# Editing a minibinder against a glutathione S-transferase domain protein

The target was a glutathione S-transferase domain protein from Myxococcota, possibly represented by a single domain. Its site comprised the N-terminus, a short helix, an exposed strand and nearby loops.

Target sequence: MRWIFHIVVAEQLSWGPDGRYAPPSLEAEGFVHASYKDRVEESAKLYFPAGATLVVLAIDPRKLDVPLHVADTPRGPMPHLHGAIPREAVTVLTLADVASHADSVVHSQR

Starting 78-residue minibinder: EVLEELKKLLKKKGLEIYLKNRNKILIIYDKEGRPKYSYSIIKHRKKYIKKFVEDEEIKELLLKYGKEIKEEFEEEEQ

Initially, the binder's third strand paired with the target backbone at L68 and V70. Its first two strands covered target M1, P61 and R62, and its second helix met target P67, H69 and H82. All structures and binding effects were computed rather than measured, and may be mistaken. Each round edited the current lead, the best design up to that point.

## 1. K36F

K36F was predicted to weaken binding. This third-strand position kept its backbone hydrogen bond with target V70, but the ring rested against target Y36 and L68 instead of V70. Binder P35 also lost contact with target I4, suggesting that the bulkier residue disturbed the adjoining loop.

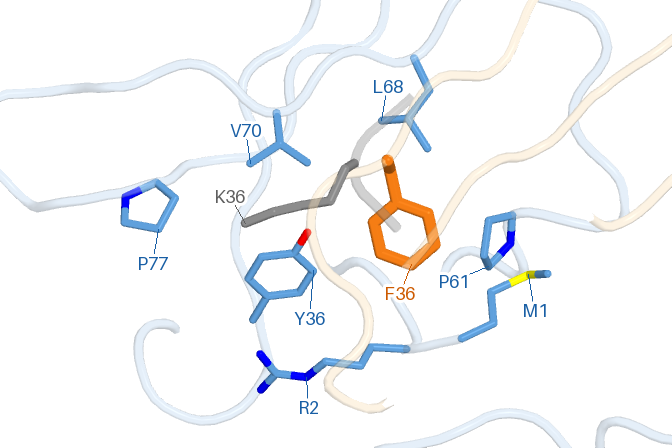
K36F near target Y36, L68 and V70, with the old side chain gray, the new one orange and target residues blue. Dashes in these pictures mark polar contacts in a single prediction; the description keeps to bonds found in a majority of the models.

## 2. H44W

H44W was flagged for a possible loss of predicted affinity. The loop histidine had lain against target V66 and P67, whereas tryptophan found no lasting partner, perhaps because of its size. New contacts, including a salt bridge from binder K43 to target D65, evidently did not compensate.

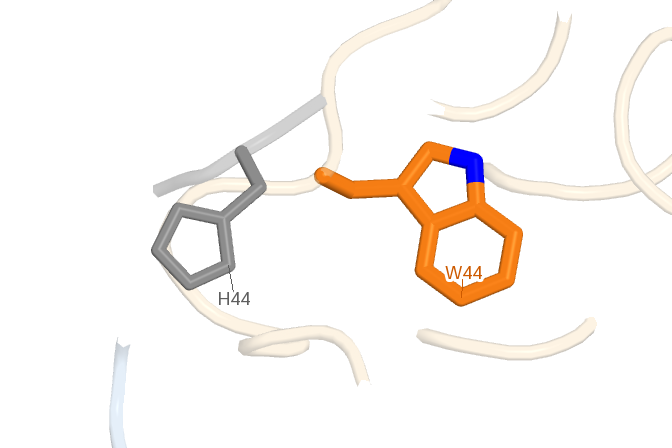
H44W, with the old binder laid onto the new pose and no target residue close enough to draw.

## 3. I25F and Y37F

With I25F and Y37F, the complex was expected to be more stable, and this design became the current lead. On the second strand, I25 had only grazed target L64, while F25 reached target D65. Binder position 37 remained marginal to target L68 and H69. Backbone groups on the target also gained hydrogen bonds, L64 from binder K20, and V66 and L68 from binder S38. Neither edit was tested alone, so the credit could not be divided.

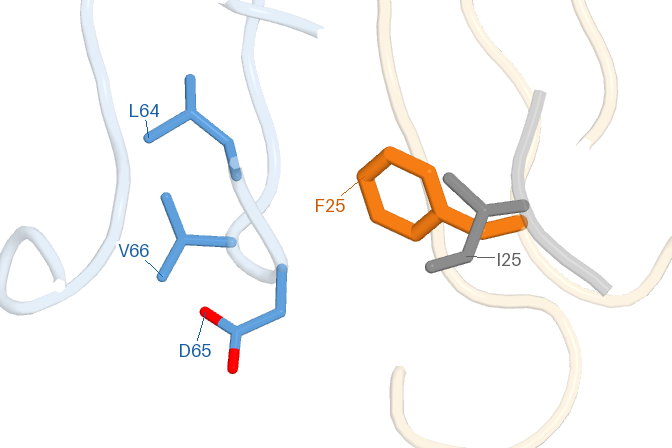
I25F beside target L64, D65 and V66.

## 4. R34Y

R34Y registered essentially no predicted change from the current lead and was not kept. The loop arginine's salt bridge with target D38 gave way to ring contact with target R2, while packing against target Y36 persisted. The loss and gain may have balanced.

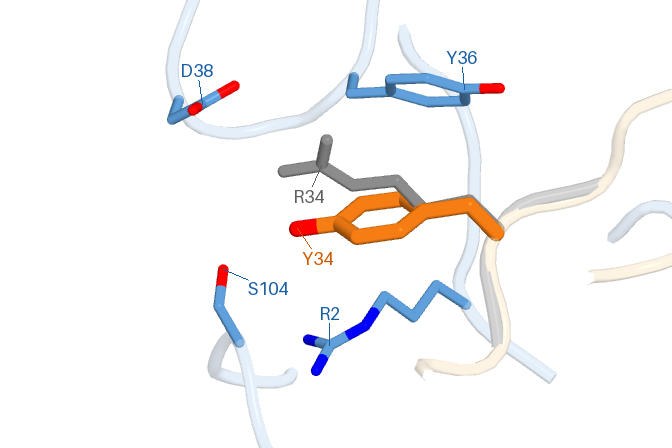
R34Y beside target R2, Y36 and D38.

## 5. Y29F and H44L

Predicted affinity with Y29F and H44L was compromised. On the second strand, F29 retained target M1 but lost H107. L44, like tryptophan before it, gave up target V66 and P67, which suggested that histidine suited this loop, although either edit could have been responsible.

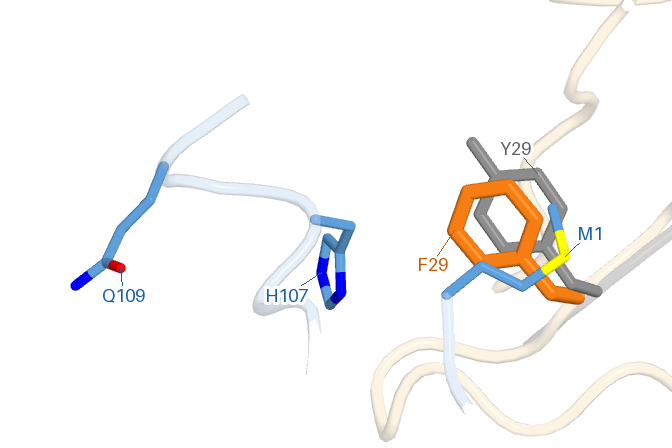
Y29F beside target M1, H107 and Q109.

## 6. K36E

K36E weakened modelled binding. Glutamate preserved the backbone bond with target V70 but no longer packed against it. Binder K20 and S38 lost their bonds to target L64 and V66, respectively, and binder I27 left target R62. As with phenylalanine, the cost may have arisen away from the edited position.

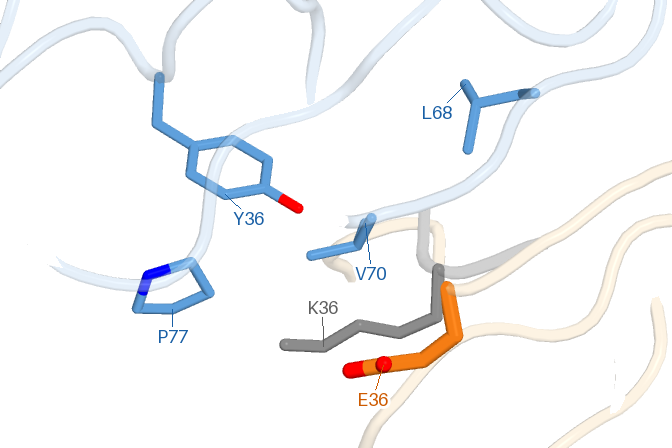
K36E beside target Y36, L68 and V70.

## 7. S38G and F52L

S38G with F52L raised the possibility of a large loss in predicted affinity. Binder S38 had hydrogen-bonded to the backbone of target V66 and L68, and binder F52, on the second helix, had covered target H69 and H82. The variant could not be placed reliably. Glycine lacks the hydroxyl and tends to loosen strands, while leucine lacks an aromatic face, so either could have contributed.

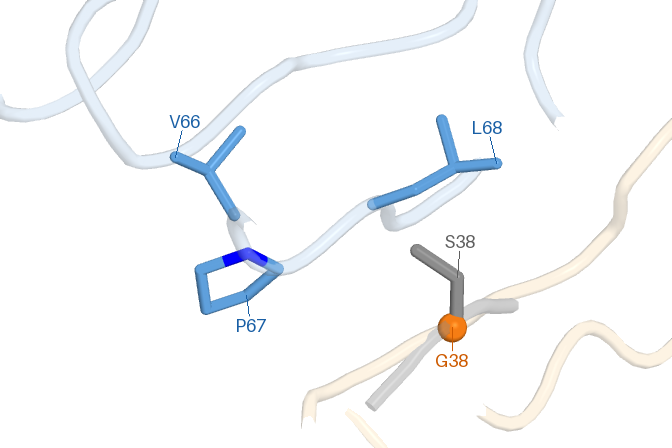
S38G with target V66, P67 and L68.

## 8. P35S

Once the binder acquired P35S, the computed complex was far less stable. The loop proline had nestled among target I4, P61 and L68. Serine kept the backbone hydrogen bond to target Y36 but packed only against L68. A small polar side chain probably filled this hydrophobic patch poorly and left the loop more flexible.

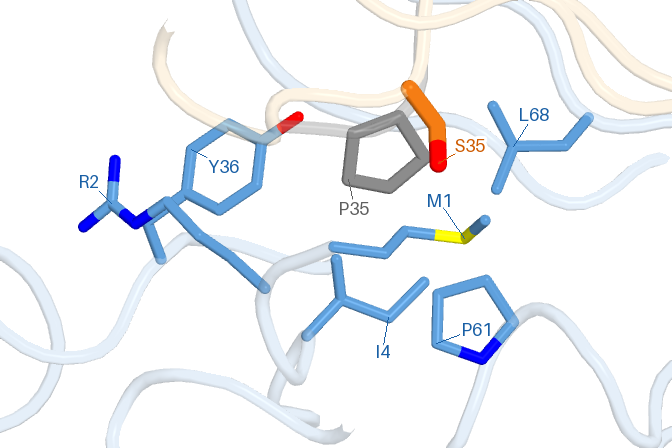
P35S among target I4, Y36, P61 and L68.

## 9. Y48F

Y48F was a predicted improvement on the current lead and was carried forward. On the second helix, tyrosine had touched target P67 and H82 and hydrogen-bonded to the backbone of L68 and H69. Phenylalanine surrendered those bonds, kept the packing and extended it to target L68, while binder P35 gained packing against target Y36. The hydroxyl's bonds may not have repaid the cost of removing it from water.

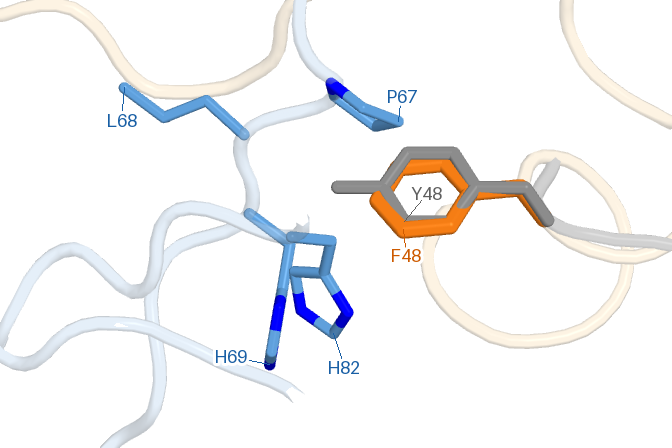
Y48F beside target P67, L68, H69 and H82.

## 10. R34Y

With R34Y, now on the F48 background, predicted affinity was essentially unaltered, and the lead stood. Tyrosine replaced a like-charge approach to target R2 with packing but forfeited the salt bridge to target D38, again a plausibly even trade.

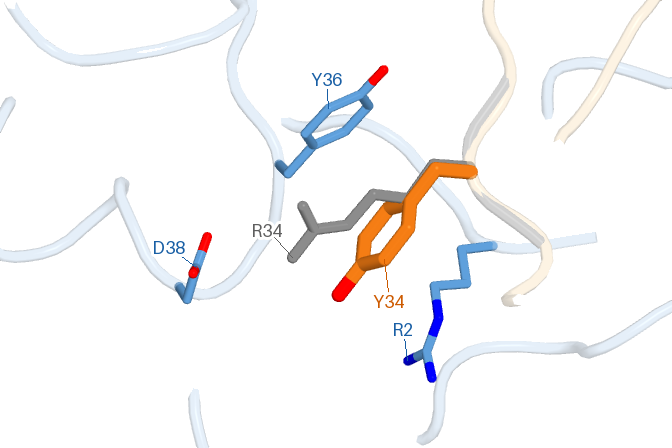
R34Y with target R2, Y36 and D38.

## 11. P35R

P35R was predicted to weaken binding greatly. No dependable bound arrangement emerged, so the new contacts were unknown. A long, charged side chain presumably could not replace the compact ring among target I4, Y36, P61 and L68.

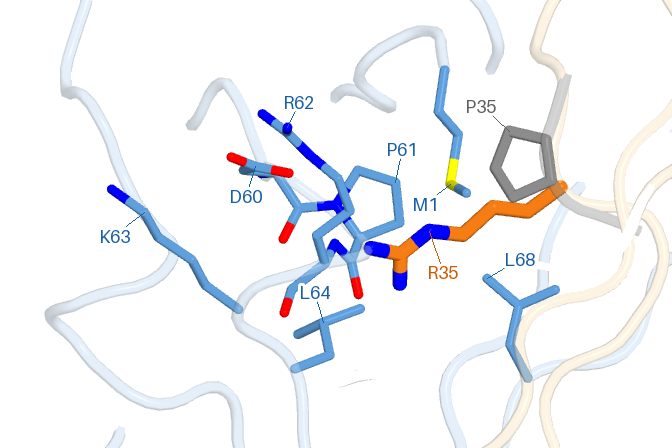
P35R laid onto the earlier design's pose, near target P61, R62 and L68.

## 12. F48L

F48L was flagged for a potentially large drop in computed affinity. Leucine retained target P67 but lost L68 and H82, and the salt bridge between binder R34 and target D38 disappeared. Since tyrosine and phenylalanine both reached H82, the position appeared to need an aromatic ring's breadth as well as hydrophobicity.

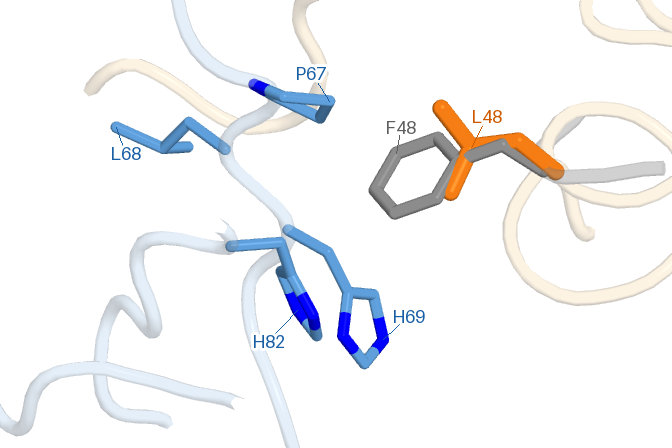
F48L beside target P67, L68, H69 and H82.

## 13. R34Y and F52Y

Given R34Y and F52Y, the complex was expected to be about as stable as before, and neither edit was retained. Binder Y34 repeated its earlier exchange, and binder Y52 covered target H69 and H82 just as phenylalanine had. The added hydroxyl seemed tolerated here.

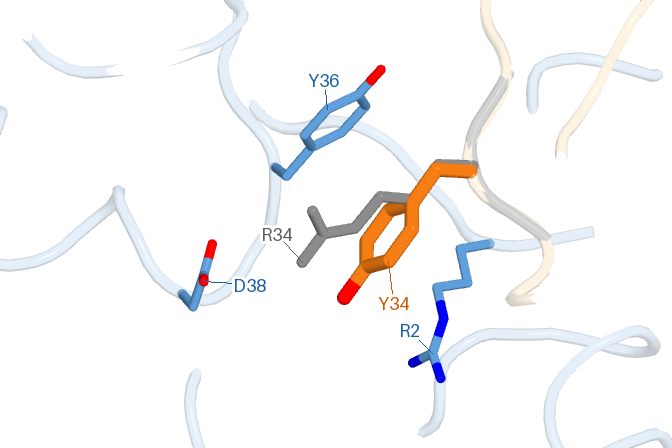
R34Y near target R2, Y36 and D38.

## 14. L19M and K20Y

L19M with K20Y marked a predicted regression from the current lead. On the first strand, L19 had merely brushed target Q109, whereas K20 had lain against target R62 and bonded to the backbone of R62 and L64. Neither replacement held a contact, and the binder's S38 side chain lost its bonds, although binder N23 gained bonds to target K63 and L64. Losing lysine seemed the likelier cause, but was not isolated.

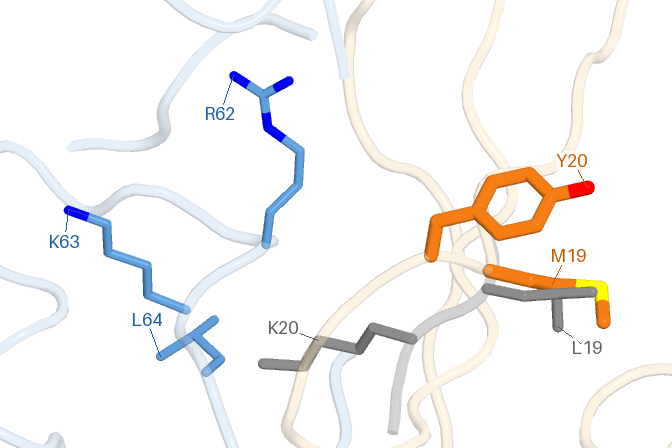
K20Y and L19M with target R62, K63 and L64.

## 15. P35T

Modelled affinity with P35T was severely compromised. Like serine, threonine kept the backbone bond to target Y36 and contact with L68, but lost packing against target I4, Y36 and P61. Its extra methyl group apparently could not stand in for the proline ring.

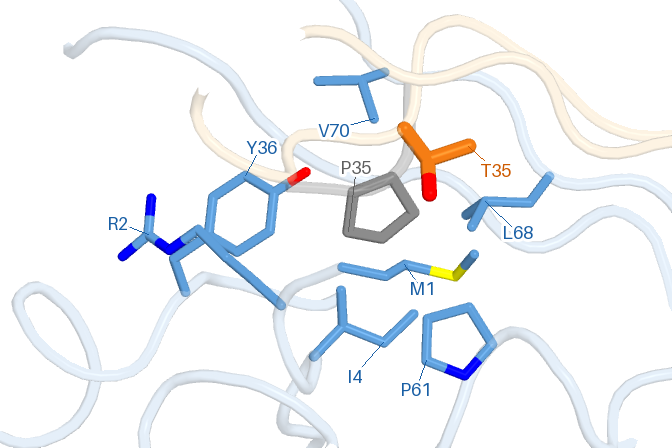
P35T among target I4, Y36, P61 and L68.

## 16. K20R and Y29F

K20R with Y29F weakened predicted binding. Arginine reproduced lysine's contacts with target R62 and L64, and binder F29 still met target M1, so the local contacts did not explain the result. Elsewhere, binder P35 lost packing against target Y36, and the binder's S38 side chain released target V66 and L68.

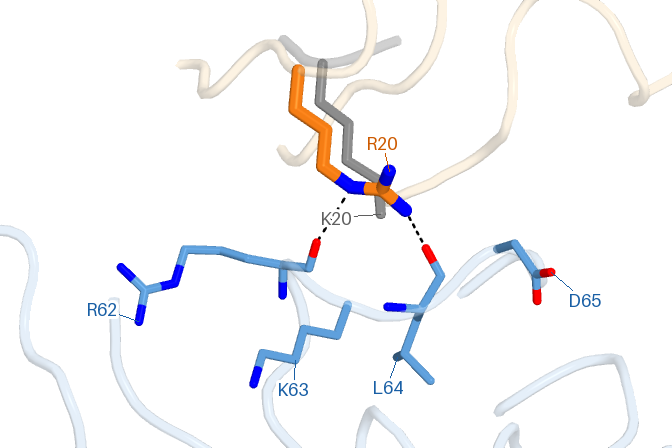
K20R beside target R62, K63, L64 and D65.

## 17. Y18A and P35L

With Y18A and P35L, the modelled complex was far less stable. On the first strand, Y18 had covered target M1 and R62, while alanine scarcely reached M1. Binder L35 still contacted target I4, P61 and L68, and exchanged packing against Y36 for M1, but neighbouring binder E32 and R34 lost their bonds to target R2 and D38. The missing aromatic ring, a less constrained loop, or both could have accounted for the decline.

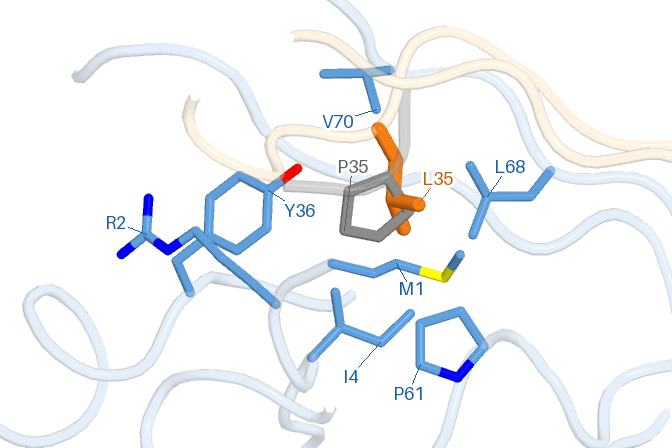
P35L among target M1, I4, Y36, P61 and L68.

## What the target wants from a binder

The best design was that of round 9, carrying I25F, Y37F and Y48F. It was predicted to bind far better than the starting design, through a confidently modelled interface.

Final sequence: EVLEELKKLLKKKGLEIYLKNRNKFLIIYDKEGRPKFSYSIIKHRKKFIKKFVEDEEIKELLLKYGKEIKEEFEEEEQ

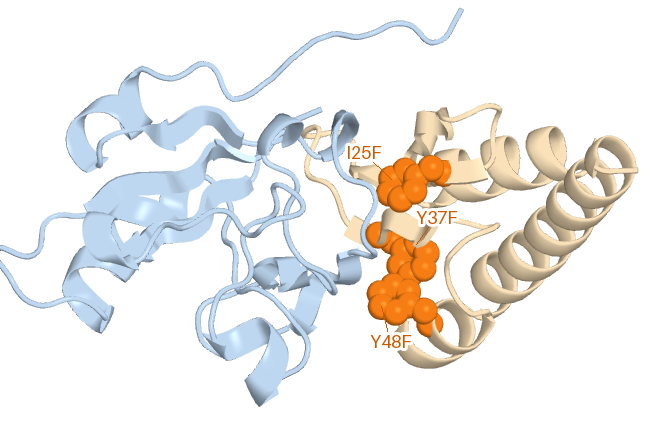
The final complex, with the target pale blue, the binder pale orange and side chains that differ from the start as orange spheres.

The predictions favored a paired strand flanked by hydrophobic and aromatic packing. Proline at binder position 35 suited target I4, Y36, P61 and L68, and every design replacing it fared far worse. At binder position 48, against target P67, L68 and H82, phenylalanine was preferred to tyrosine and strongly preferred to leucine. Binder H44 was best retained against target V66 and P67, and lysine at binder position 36 outperformed both a ring and an acid.

Paired edits gave less specific support for binder F25 with F37, aromatic rings at positions 18 and 52, tyrosine at 29, and K20 and S38 as hydrogen-bond donors to the target backbone. Binder position 34 accepted arginine or tyrosine. Above all, the predictions argued against replacing the loop proline or trading interface rings for smaller side chains.